Supplementary Note: Sequence Edits to a Nanobody Directed at the Copper Chaperone PCu(A)C

The target is the copper chaperone PCu(A)C from an unclassified Marinobacterium.

Target sequence, numbered from the first residue shown: MKRVLIASLLLSSMAQADIEISDQRVRLVPPGQKMTGAFMNIKNTGSDLKVVSAESSISEVVELHTHIKDGEVMRMRKIPAIELPANETTVLQPGSLHVMFINLKQNLTLGQDIDLKLNFSDGSSQQLSVPVKEVMKPGMQKMAGHNDGHSDMKHGEMKHN

Starting nanobody, numbered sequentially along the chain shown: QVQLQESGGGLVQAGESLRLSCAASGGTSRVFAMGWFRQAPGKEREFVASIEIVLDNTYAMDFVKGRFTISRDNSKNTLYLQMNSLKPEDTAVYYCAANNIPRDSTRAGEYQYWGQGTQVTVSS

Predicted complex (target, then binder):
């Protein structure tokens, strides 16, 4: 009669306490491009954890990547996991840690919601719905309306000489 | 197969400018990054500048910062290198390159597709 109500209390407290994801976005790329990246902030209020894999229906492959300084140059490489230290926010952003979509199955449109499942080292997972947005590299030091070849500043400009 | 065709090279005097172009065709939907490399006679091919088209990150070597600007047009299938304040030591064959593996965009060994090159000669 009322025995079912006790079980629901335990599920709500376990599911929401430890990982909070914010500012999630997938970078808009031109039609026909087969790759893109996703970025987010991952706040961990629990024990040390890792993202060990990711999946999405929008692409054949999803990889975890970072950029590593190597002398004067930055190298991008696949990594086996993204560390989520206890009581820290891990930032995934352009030029740093990110999720990489490879062999996209369709073109992306601005505002489209993308499914992304993050799998964690403790066997848990989190399902996200991530909007496609125009993404600029943080900390860029360019003047307003000027870019060193970044596509978002050149798109839609029809008043060229 | 991705095909790359450079143009815009030539003979110029020191202090002058050139704009190199690289037209990309065939299979470009899988291109992660495009870049410019150069090779002077008797020297190894060296990195100049690149754009990660997918992630929109740009890199350039210190020896060209402030003088060379990498960019692409609205079609996204053409890469440019604007070269200002040219010096005799910039004399080289300039190569356009593209890769389809999301790895390092600053090393020649990570690039699978190459143009035939365009000669830039800077006289004093």
């Amino acid at each position: 009669m009322k025995r079912v109500l006790i079980a629901s209390l335990l599920l709500s407290s376990m599911a929401q306490a430890d990982i909070e994801i914010s500012d999630q976005r997938v970078r808009l790329v031109p039609p026909g491009q087969k790759m893109t990246g996703a970025f987010m902030n991952i706040k961990n209020t629990g024990s040390d954890l890792k993202v060990v894999s990711a999946e999405s229906s929008i692409s054949e492959v999803v990889e975890l990547h970072t950029h590593i300084k190597d002398g004067e140059v930055m190298r991008m490489r696949k990594i086996p996991a993204i560390e989520l230290p206890a009581n820290e926010t891990t930032v995934l952003q352009p030029g740093s840690l990110h999720v990489m979509f490879i062999n996209l199955k369709q073109n992306l449109t601005l505002g489209q919601d993308i499914d992304l499942k993050l799998n964690f080292s403790d066997g848990s997972s989190q399902q996200l719905s991530v909007p496609v947005k125009e993404v600029m590299k943080p900390g860029m030091q360019k003047m307003a309306g000027h870019n060193d070849g970044h596509s978002d500043m050149k798109h839609g400009e029809m008043k060229h000489n | 197969q991705v095909q790359l065709q450079e143009s815009g090279g030539g003979l110029v005097q020191a202090g002058e400018s050139l704009r190199l172009s690289c037209a990309a065709s065939g299979g470009t939907s899988r291109v992660f990054a495009m870049g410019w490399f150069r090779q002077a006679p008797g020297k190894e091919r060296e990195f100049v500048a690149s754009i990660e088209i997918v992630l929109d990150n740009t890199y350039a070597m210190d020896f060209v910062k402030g003088r060379f600007t990498i960019s692409r047009d609205n079609s996204k299938n053409t890469l440019y290198l604007q070269m200002n304040s040219l010096k005799p030591e910039d004399t080289a064959v300039y190569y356009c390159a593209a890769n389809n593996i999301p790895r390092d965009s600053t090393r020649a060994g990570e690039y699978q597709y190459w143009g035939q090159g365009t000669q830039v000669t800077v006289s004093s």

All structures, contacts and effects on binding described here are computed from predicted complexes and judged at the modelled interface; none is measured.

1. The first mutant carries Y59M, in CDR2. In the starting design, Tyr59 hydrogen-bonds to target His67 and lies against target Met74, both on strands. The entry for Y59M lists its predicted effect on binding as strongly favorable. Met59 keeps the contact with Met74 but gives up the hydrogen bond to His67. Elsewhere, the backbone of binder Ile53 gains a hydrogen bond to target Arg27. A likely reason is that a flexible, nonpolar side chain suits the neighboring methionine better than a phenol does. Y59M is carried forward, and this mutant becomes the reference.

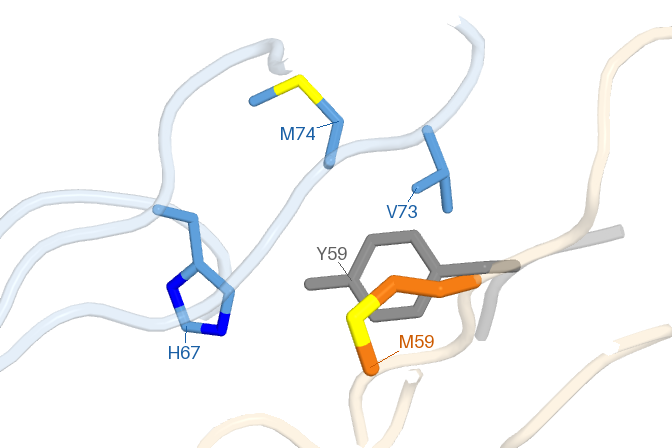
Close-up of Y59M, with the old side chain in gray, the new one in orange and target residues His67, Val73 and Met74 in blue. Here and below, any dashes link polar atoms that lie close in one sampled model; the text follows the consensus of the predictions, so the two can differ.

2. The next mutant carries P102G, in CDR3. Pro102 of the reference sits in a nonpolar patch of the target formed by Met35, Met100 and Ile102, all on strands. In this model, P102G appears to leave the binder far worse at binding the target. The predicted complex is too uncertain for its contacts to be read. Glycine has no side chain with which to fill the patch, and it makes the loop more flexible; either could plausibly account for the loss. The reference is unchanged.

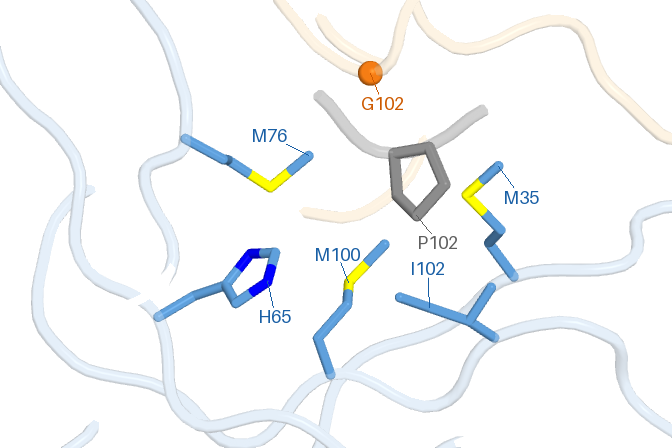
Close-up of P102G, with target residues Met35, His65, Met76, Met100 and Ile102.

3. Three edits are made together: F32W/D104F/T106F. Phe32, in CDR1, contacts target Met35, Met76 and Met100. In CDR3, Asp104 forms a salt bridge with target Arg75, while Thr106 touches Val73 and Arg75 and hydrogen-bonds to the latter. Judged against the reference, F32W/D104F/T106F confers strongly diminished predicted binding to the target. No reliable placement of the new side chains emerges. D104F removes the negative charge that pairs with Arg75, which may contribute, but the mutant cannot show which edit does the damage. The reference stays as it was.

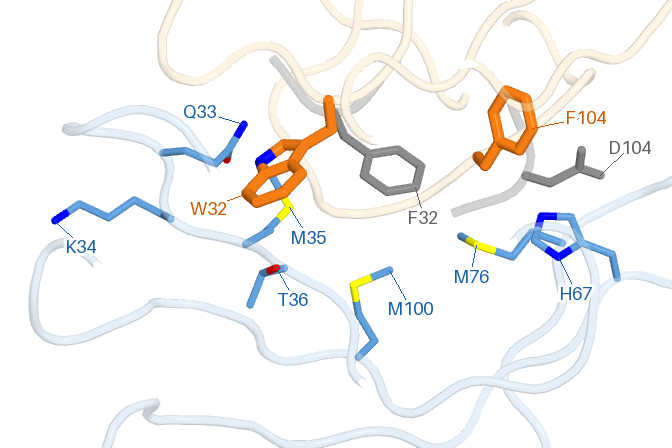
Close-up of F32W and D104F, with the variant laid onto the earlier design's pose and target residues including Met35, Met76 and Met100.

4. This mutant carries S29L, in CDR1. Ser29 rests against target Gly32, and its backbone hydrogen-bonds to target Gln33; both target residues are in a loop. It is S29L whose predicted consequences for binding are reported here: binding holds at about the same level. Leu29 keeps both contacts, although the backbone hydrogen bond from binder Ile53 to target Arg27 disappears. Since the local contacts survive, the side chain at position 29 probably matters little. The edit is not carried forward.

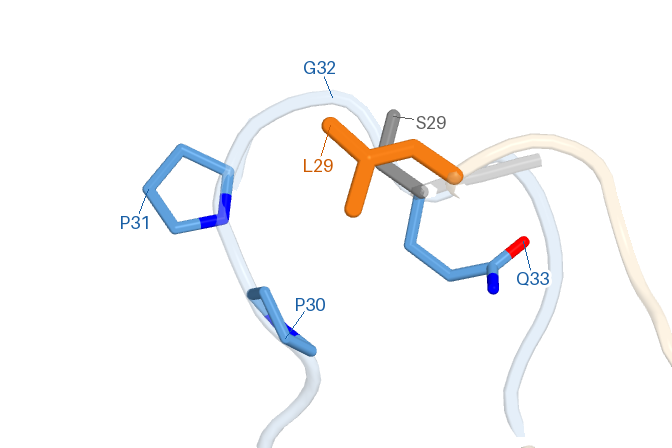
Close-up of S29L, with target residues Pro30, Pro31, Gly32 and Gln33.

5. The same position is edited again, now with S29R. The reference residue is still Ser29, with its contact to target Gly32 and its backbone hydrogen bond to Gln33. Against the target, the S29R variant is predicted to perform about on par with the reference. The Arg29 side chain hydrogen-bonds to the backbone of target Pro31 and stays against Gly32, but the hydrogen bond to Gln33 is gone. One polar contact appears to replace another, with little net effect. Ser29 is retained.

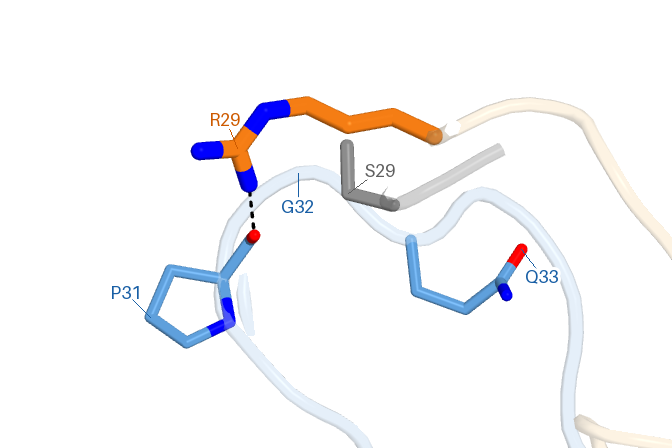
Close-up of S29R, with target residues Pro31, Gly32 and Gln33.

6. This mutant carries T106S, in CDR3. Thr106 contacts target Val73 and Arg75, with a hydrogen bond to Arg75. Carrying T106S, the binder is, in relation to the reference, predicted to be impaired in binding. Ser106 still meets Val73 but no longer reaches Arg75, and binder Met61 loses its own contact with Val73. Serine is smaller than threonine by one methyl group, so reduced contact is a reasonable, though tentative, explanation. Thr106 is retained.

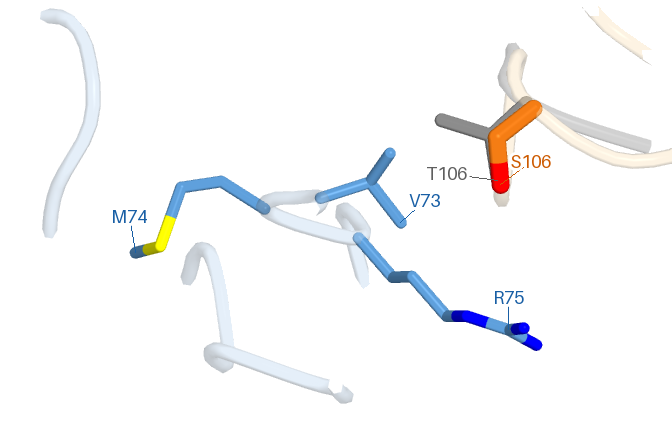
Close-up of T106S, with target residues Val73, Met74 and Arg75.

7. Three edits are combined: F32I/L55I/D56Y. Phe32 contacts target Met35, Met76 and Met100. In CDR2, Leu55 lies against target His98 and Met100, and Asp56 sits at the edge of the interface, only lightly touching target Arg27 and Lys137. The entry for F32I/L55I/D56Y lists its predicted effect on binding as strongly unfavorable. The model gives no dependable account of the new contacts. D56Y removes a negative charge near two basic target residues, and F32I removes an aromatic ring, but the separate contributions cannot be resolved. The reference is unchanged.

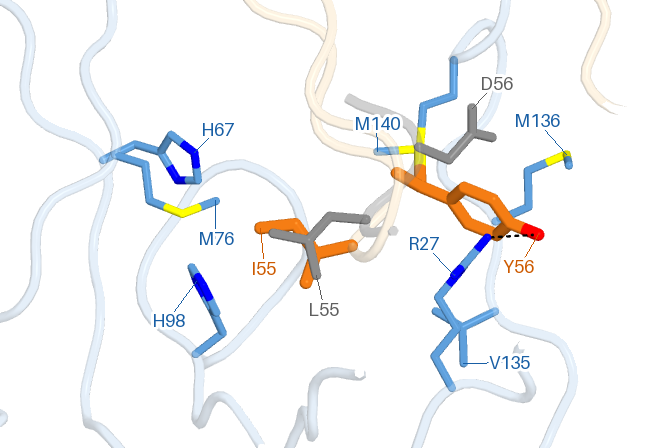
Close-up of L55I and D56Y, with target residues including Arg27, His67, Met76 and His98.

8. Position 55 is now edited alone, with L55F. Leu55 of the reference touches target His98 and Met100, on strands. In this model, L55F appears to leave the binder better at binding the target. The nanobody shifts its pose, and Phe55 contacts Arg27, Gly37, His98 and Met100. Two backbone hydrogen bonds to target Gln33, from binder Ser29 and Val31, are lost in the shift. The larger aromatic side chain probably repays this by covering more of the target. L55F joins Y59M in the new reference.

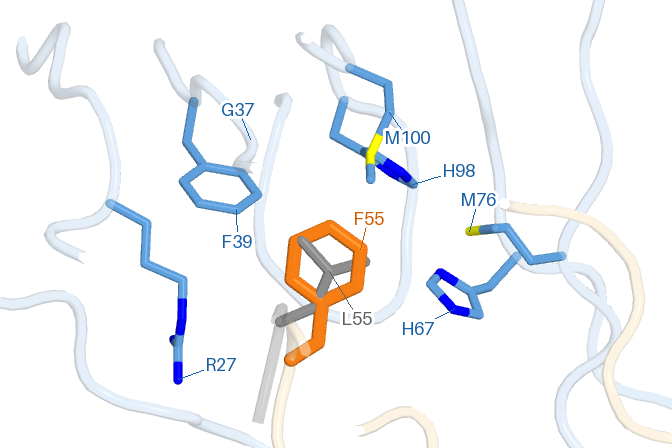
Close-up of L55F, with target residues including Arg27, Gly37, His98 and Met100.

9. This mutant carries M59Y, which restores the starting residue at position 59 while keeping Phe55. Met59 of the reference contacts target Val73 and Met74. Judged against the reference, M59Y confers strongly diminished predicted binding to the target. The pose shifts again. Tyr59 hydrogen-bonds to target His67 and touches His67 and Met74, but the contact with Val73 is gone. The extra hydrogen bond evidently does not compensate; as in the first trial, a nonpolar, flexible side chain seems the better match here. Met59 is retained.

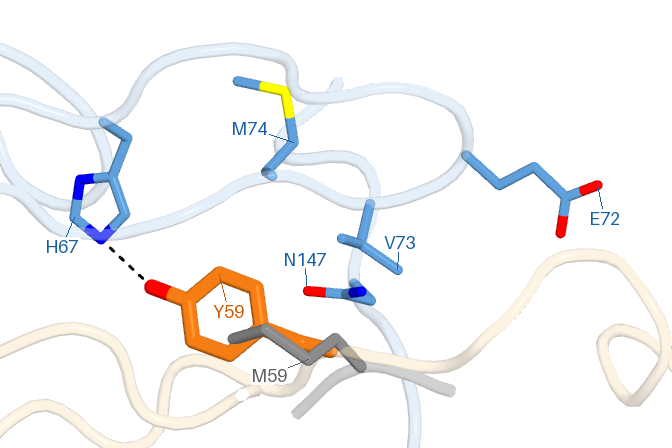
Close-up of M59Y, with target residues including His67, Val73 and Met74.

10. Three edits are introduced together: V31L/N57L/T106A. Val31, in CDR1, and Asn57, in CDR2, make only marginal contact with target Gln33 and His67, respectively. Thr106 touches target Val73 and hydrogen-bonds to Arg75. It is V31L/N57L/T106A whose predicted consequences for binding are reported here: binding improves. The backbone of Leu31 hydrogen-bonds to Gln33, Leu57 contacts His67, Met74 and Pro138, and Ala106 is left with only slight contact. Added nonpolar contact from Leu57 is a plausible source of the gain, but the three edits are not separated. All three enter the new reference.

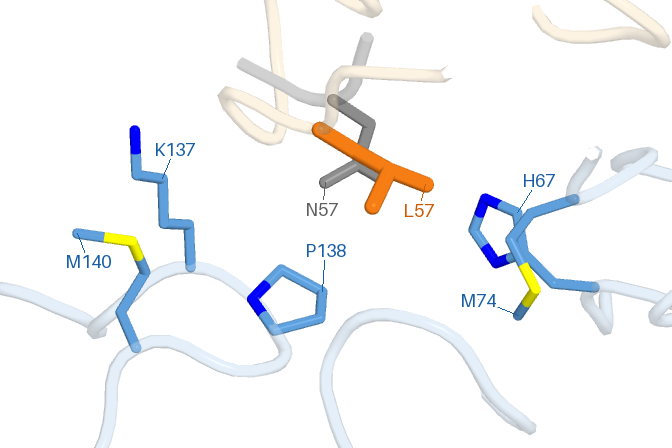
Close-up of N57L, with target residues including His67, Met74, Lys137 and Pro138.

11. This mutant carries F32R alone. Phe32 again contacts target Met35, Met76 and Met100. Against the target, the F32R variant is predicted to perform far worse than the reference. The pose shifts, and Arg32 keeps contact with Met35 and Met100 while hydrogen-bonding to target His65 and His67. Binder Asp56 also gains a salt bridge with target Arg27. These new polar contacts do not rescue the mutant, probably because a charged side chain is poorly suited to a cluster of methionines. Phe32 is retained.

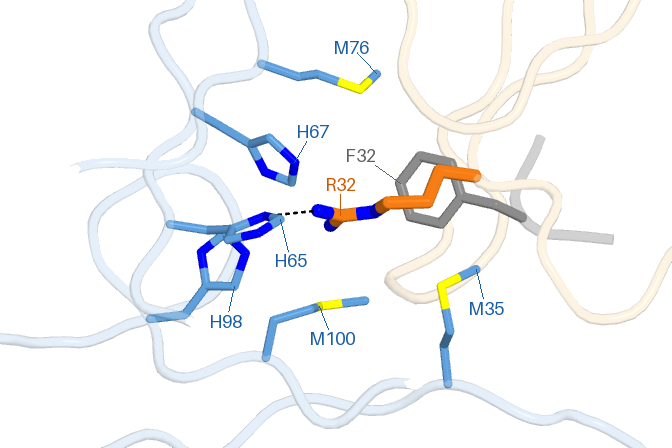
Close-up of F32R, with target residues including Met35, His65, His67 and Met100.

12. Position 102 is edited a second time, with P102L. Pro102 of the reference contacts target Met35, His65, Met100 and Ile102. Carrying P102L, the binder is, in relation to the reference, predicted to be severely impaired in binding. Leu102 loses all four contacts and comes only marginally near target Met76. Binder Lys65 also loses its salt bridge with target Glu72. Leucine is nonpolar too, so hydrophobic character alone appears insufficient; the compact, rigid proline may be what this site needs. Pro102 is retained.

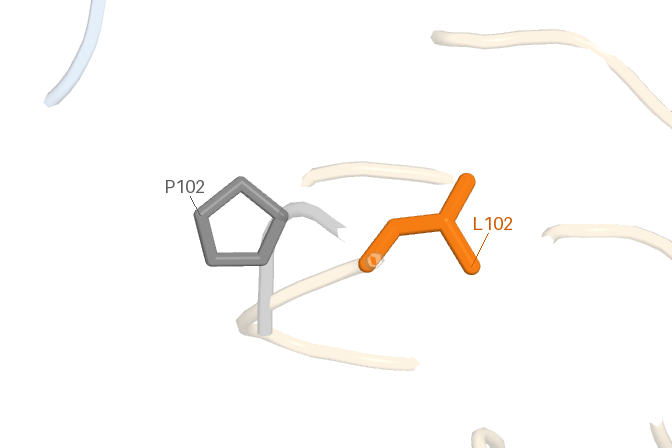
Close-up of P102L, with the old binder laid onto the new pose and no target residue near enough to be drawn.

13. This mutant carries L31R, in CDR1. The backbone of Leu31 hydrogen-bonds to target Gln33. The entry for L31R lists its predicted effect on binding as approximately null. Arg31 loses that hydrogen bond and retains only slight contact with Gln33, while binder Arg103 moves close to target Lys78, a residue of like charge. The result suggests that neither the hydrogen bond nor the leucine side chain contributes much. Leu31 is retained.

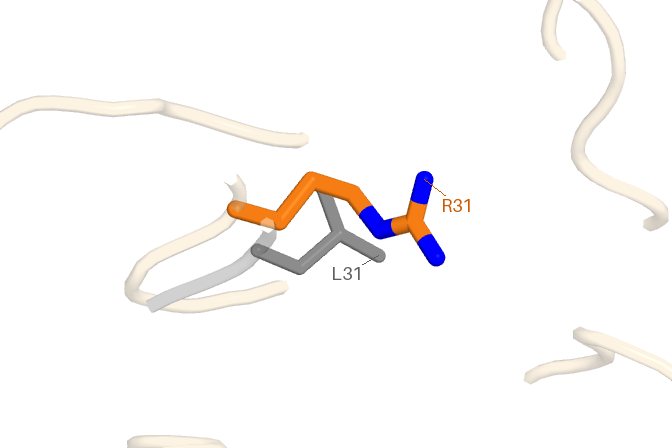
Close-up of L31R, with no target residue near enough to be drawn.

14. This mutant carries R103T, in CDR3. Arg103 forms a salt bridge with target Glu63, on a strand. In this model, R103T appears to leave the binder about as good at binding the target as before. Thr103 cannot form the salt bridge and only grazes target Met76. The charge pair therefore seems to add little to the predicted interface, though the contacts do not show why. Arg103 is retained.

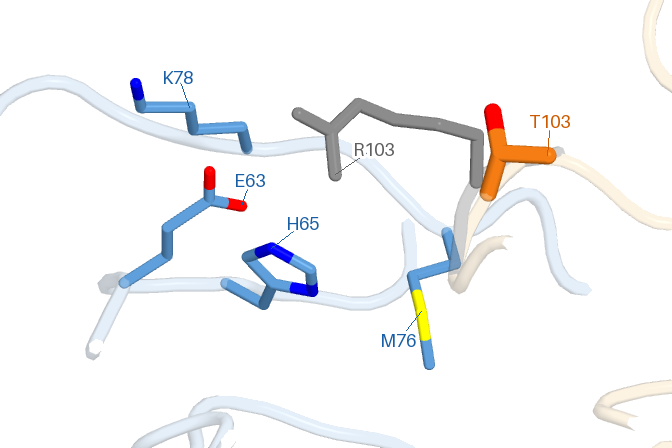
Close-up of R103T, with target residues Glu63, His65, Met76 and Lys78.

15. This mutant carries N100R, in CDR3. Asn100 makes only slight contact with target Met35. Judged against the reference, N100R confers no clear change in predicted binding to the target. Arg100 is equally peripheral, and binder Arg30 loses its contact with target Lys34. A position with so little contact probably has little influence on the outcome. Asn100 is retained.

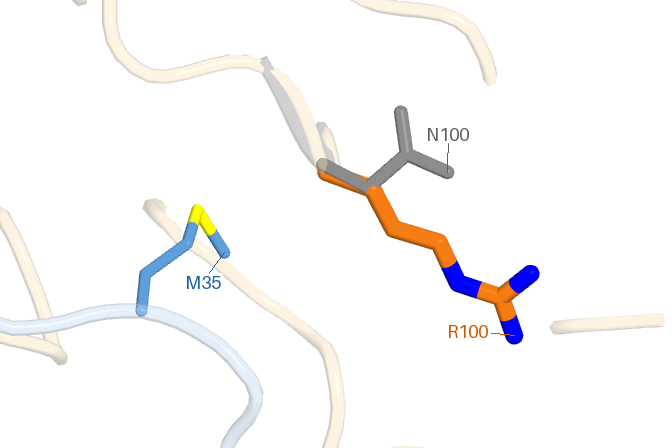
Close-up of N100R, with target residue Met35.

The best design overall is the reference established by V31L/N57L/T106A. It differs from the starting nanobody by V31L/L55F/N57L/Y59M/T106A and is predicted to bind far better.

Final nanobody sequence: QVQLQESGGGLVQAGESLRLSCAASGGTSRLFAMGWFRQAPGKEREFVASIEIVFDLTMAMDFVKGRFTISRDNSKNTLYLQMNSLKPEDTAVYYCAANNIPRDSARAGEYQYWGQGTQVTVSS

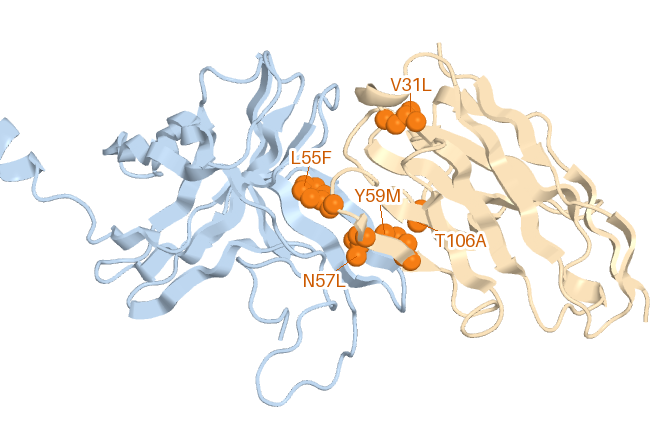
The whole final complex, with the target in pale blue, the binder in pale orange and the side chains that differ from the start as orange spheres.

The predictions favor a binder that presents nonpolar side chains of fitting shape to the methionine-rich strands of this target. Position 102 calls for proline: both glycine and leucine are predicted to be far worse. Position 32 favors phenylalanine against Met35, Met76 and Met100; arginine alone is strongly unfavorable, while tryptophan and isoleucine appear only in failing combinations. Position 55 favors a large aromatic residue, with phenylalanine ahead of leucine. Position 59 favors methionine over tyrosine, a preference seen in both directions despite tyrosine's hydrogen bond to His67.

Other lessons are less certain. Leucine at position 57 offers nonpolar contact with His67, Met74 and Pro138, but it was tested only alongside two other edits. At position 106, serine is predicted to be worse than threonine, yet alanine belongs to a favorable combination, so its own effect is unknown. Asp104 pairs with Arg75 and is best kept, although its replacement was never tested alone. Positions 29, 31, 100 and 103 tolerate the single edits tried and are poor places to seek large gains. What to avoid is charge at position 32, loss of proline at 102, and the assumption that an added hydrogen bond or salt bridge will make up for lost nonpolar fit.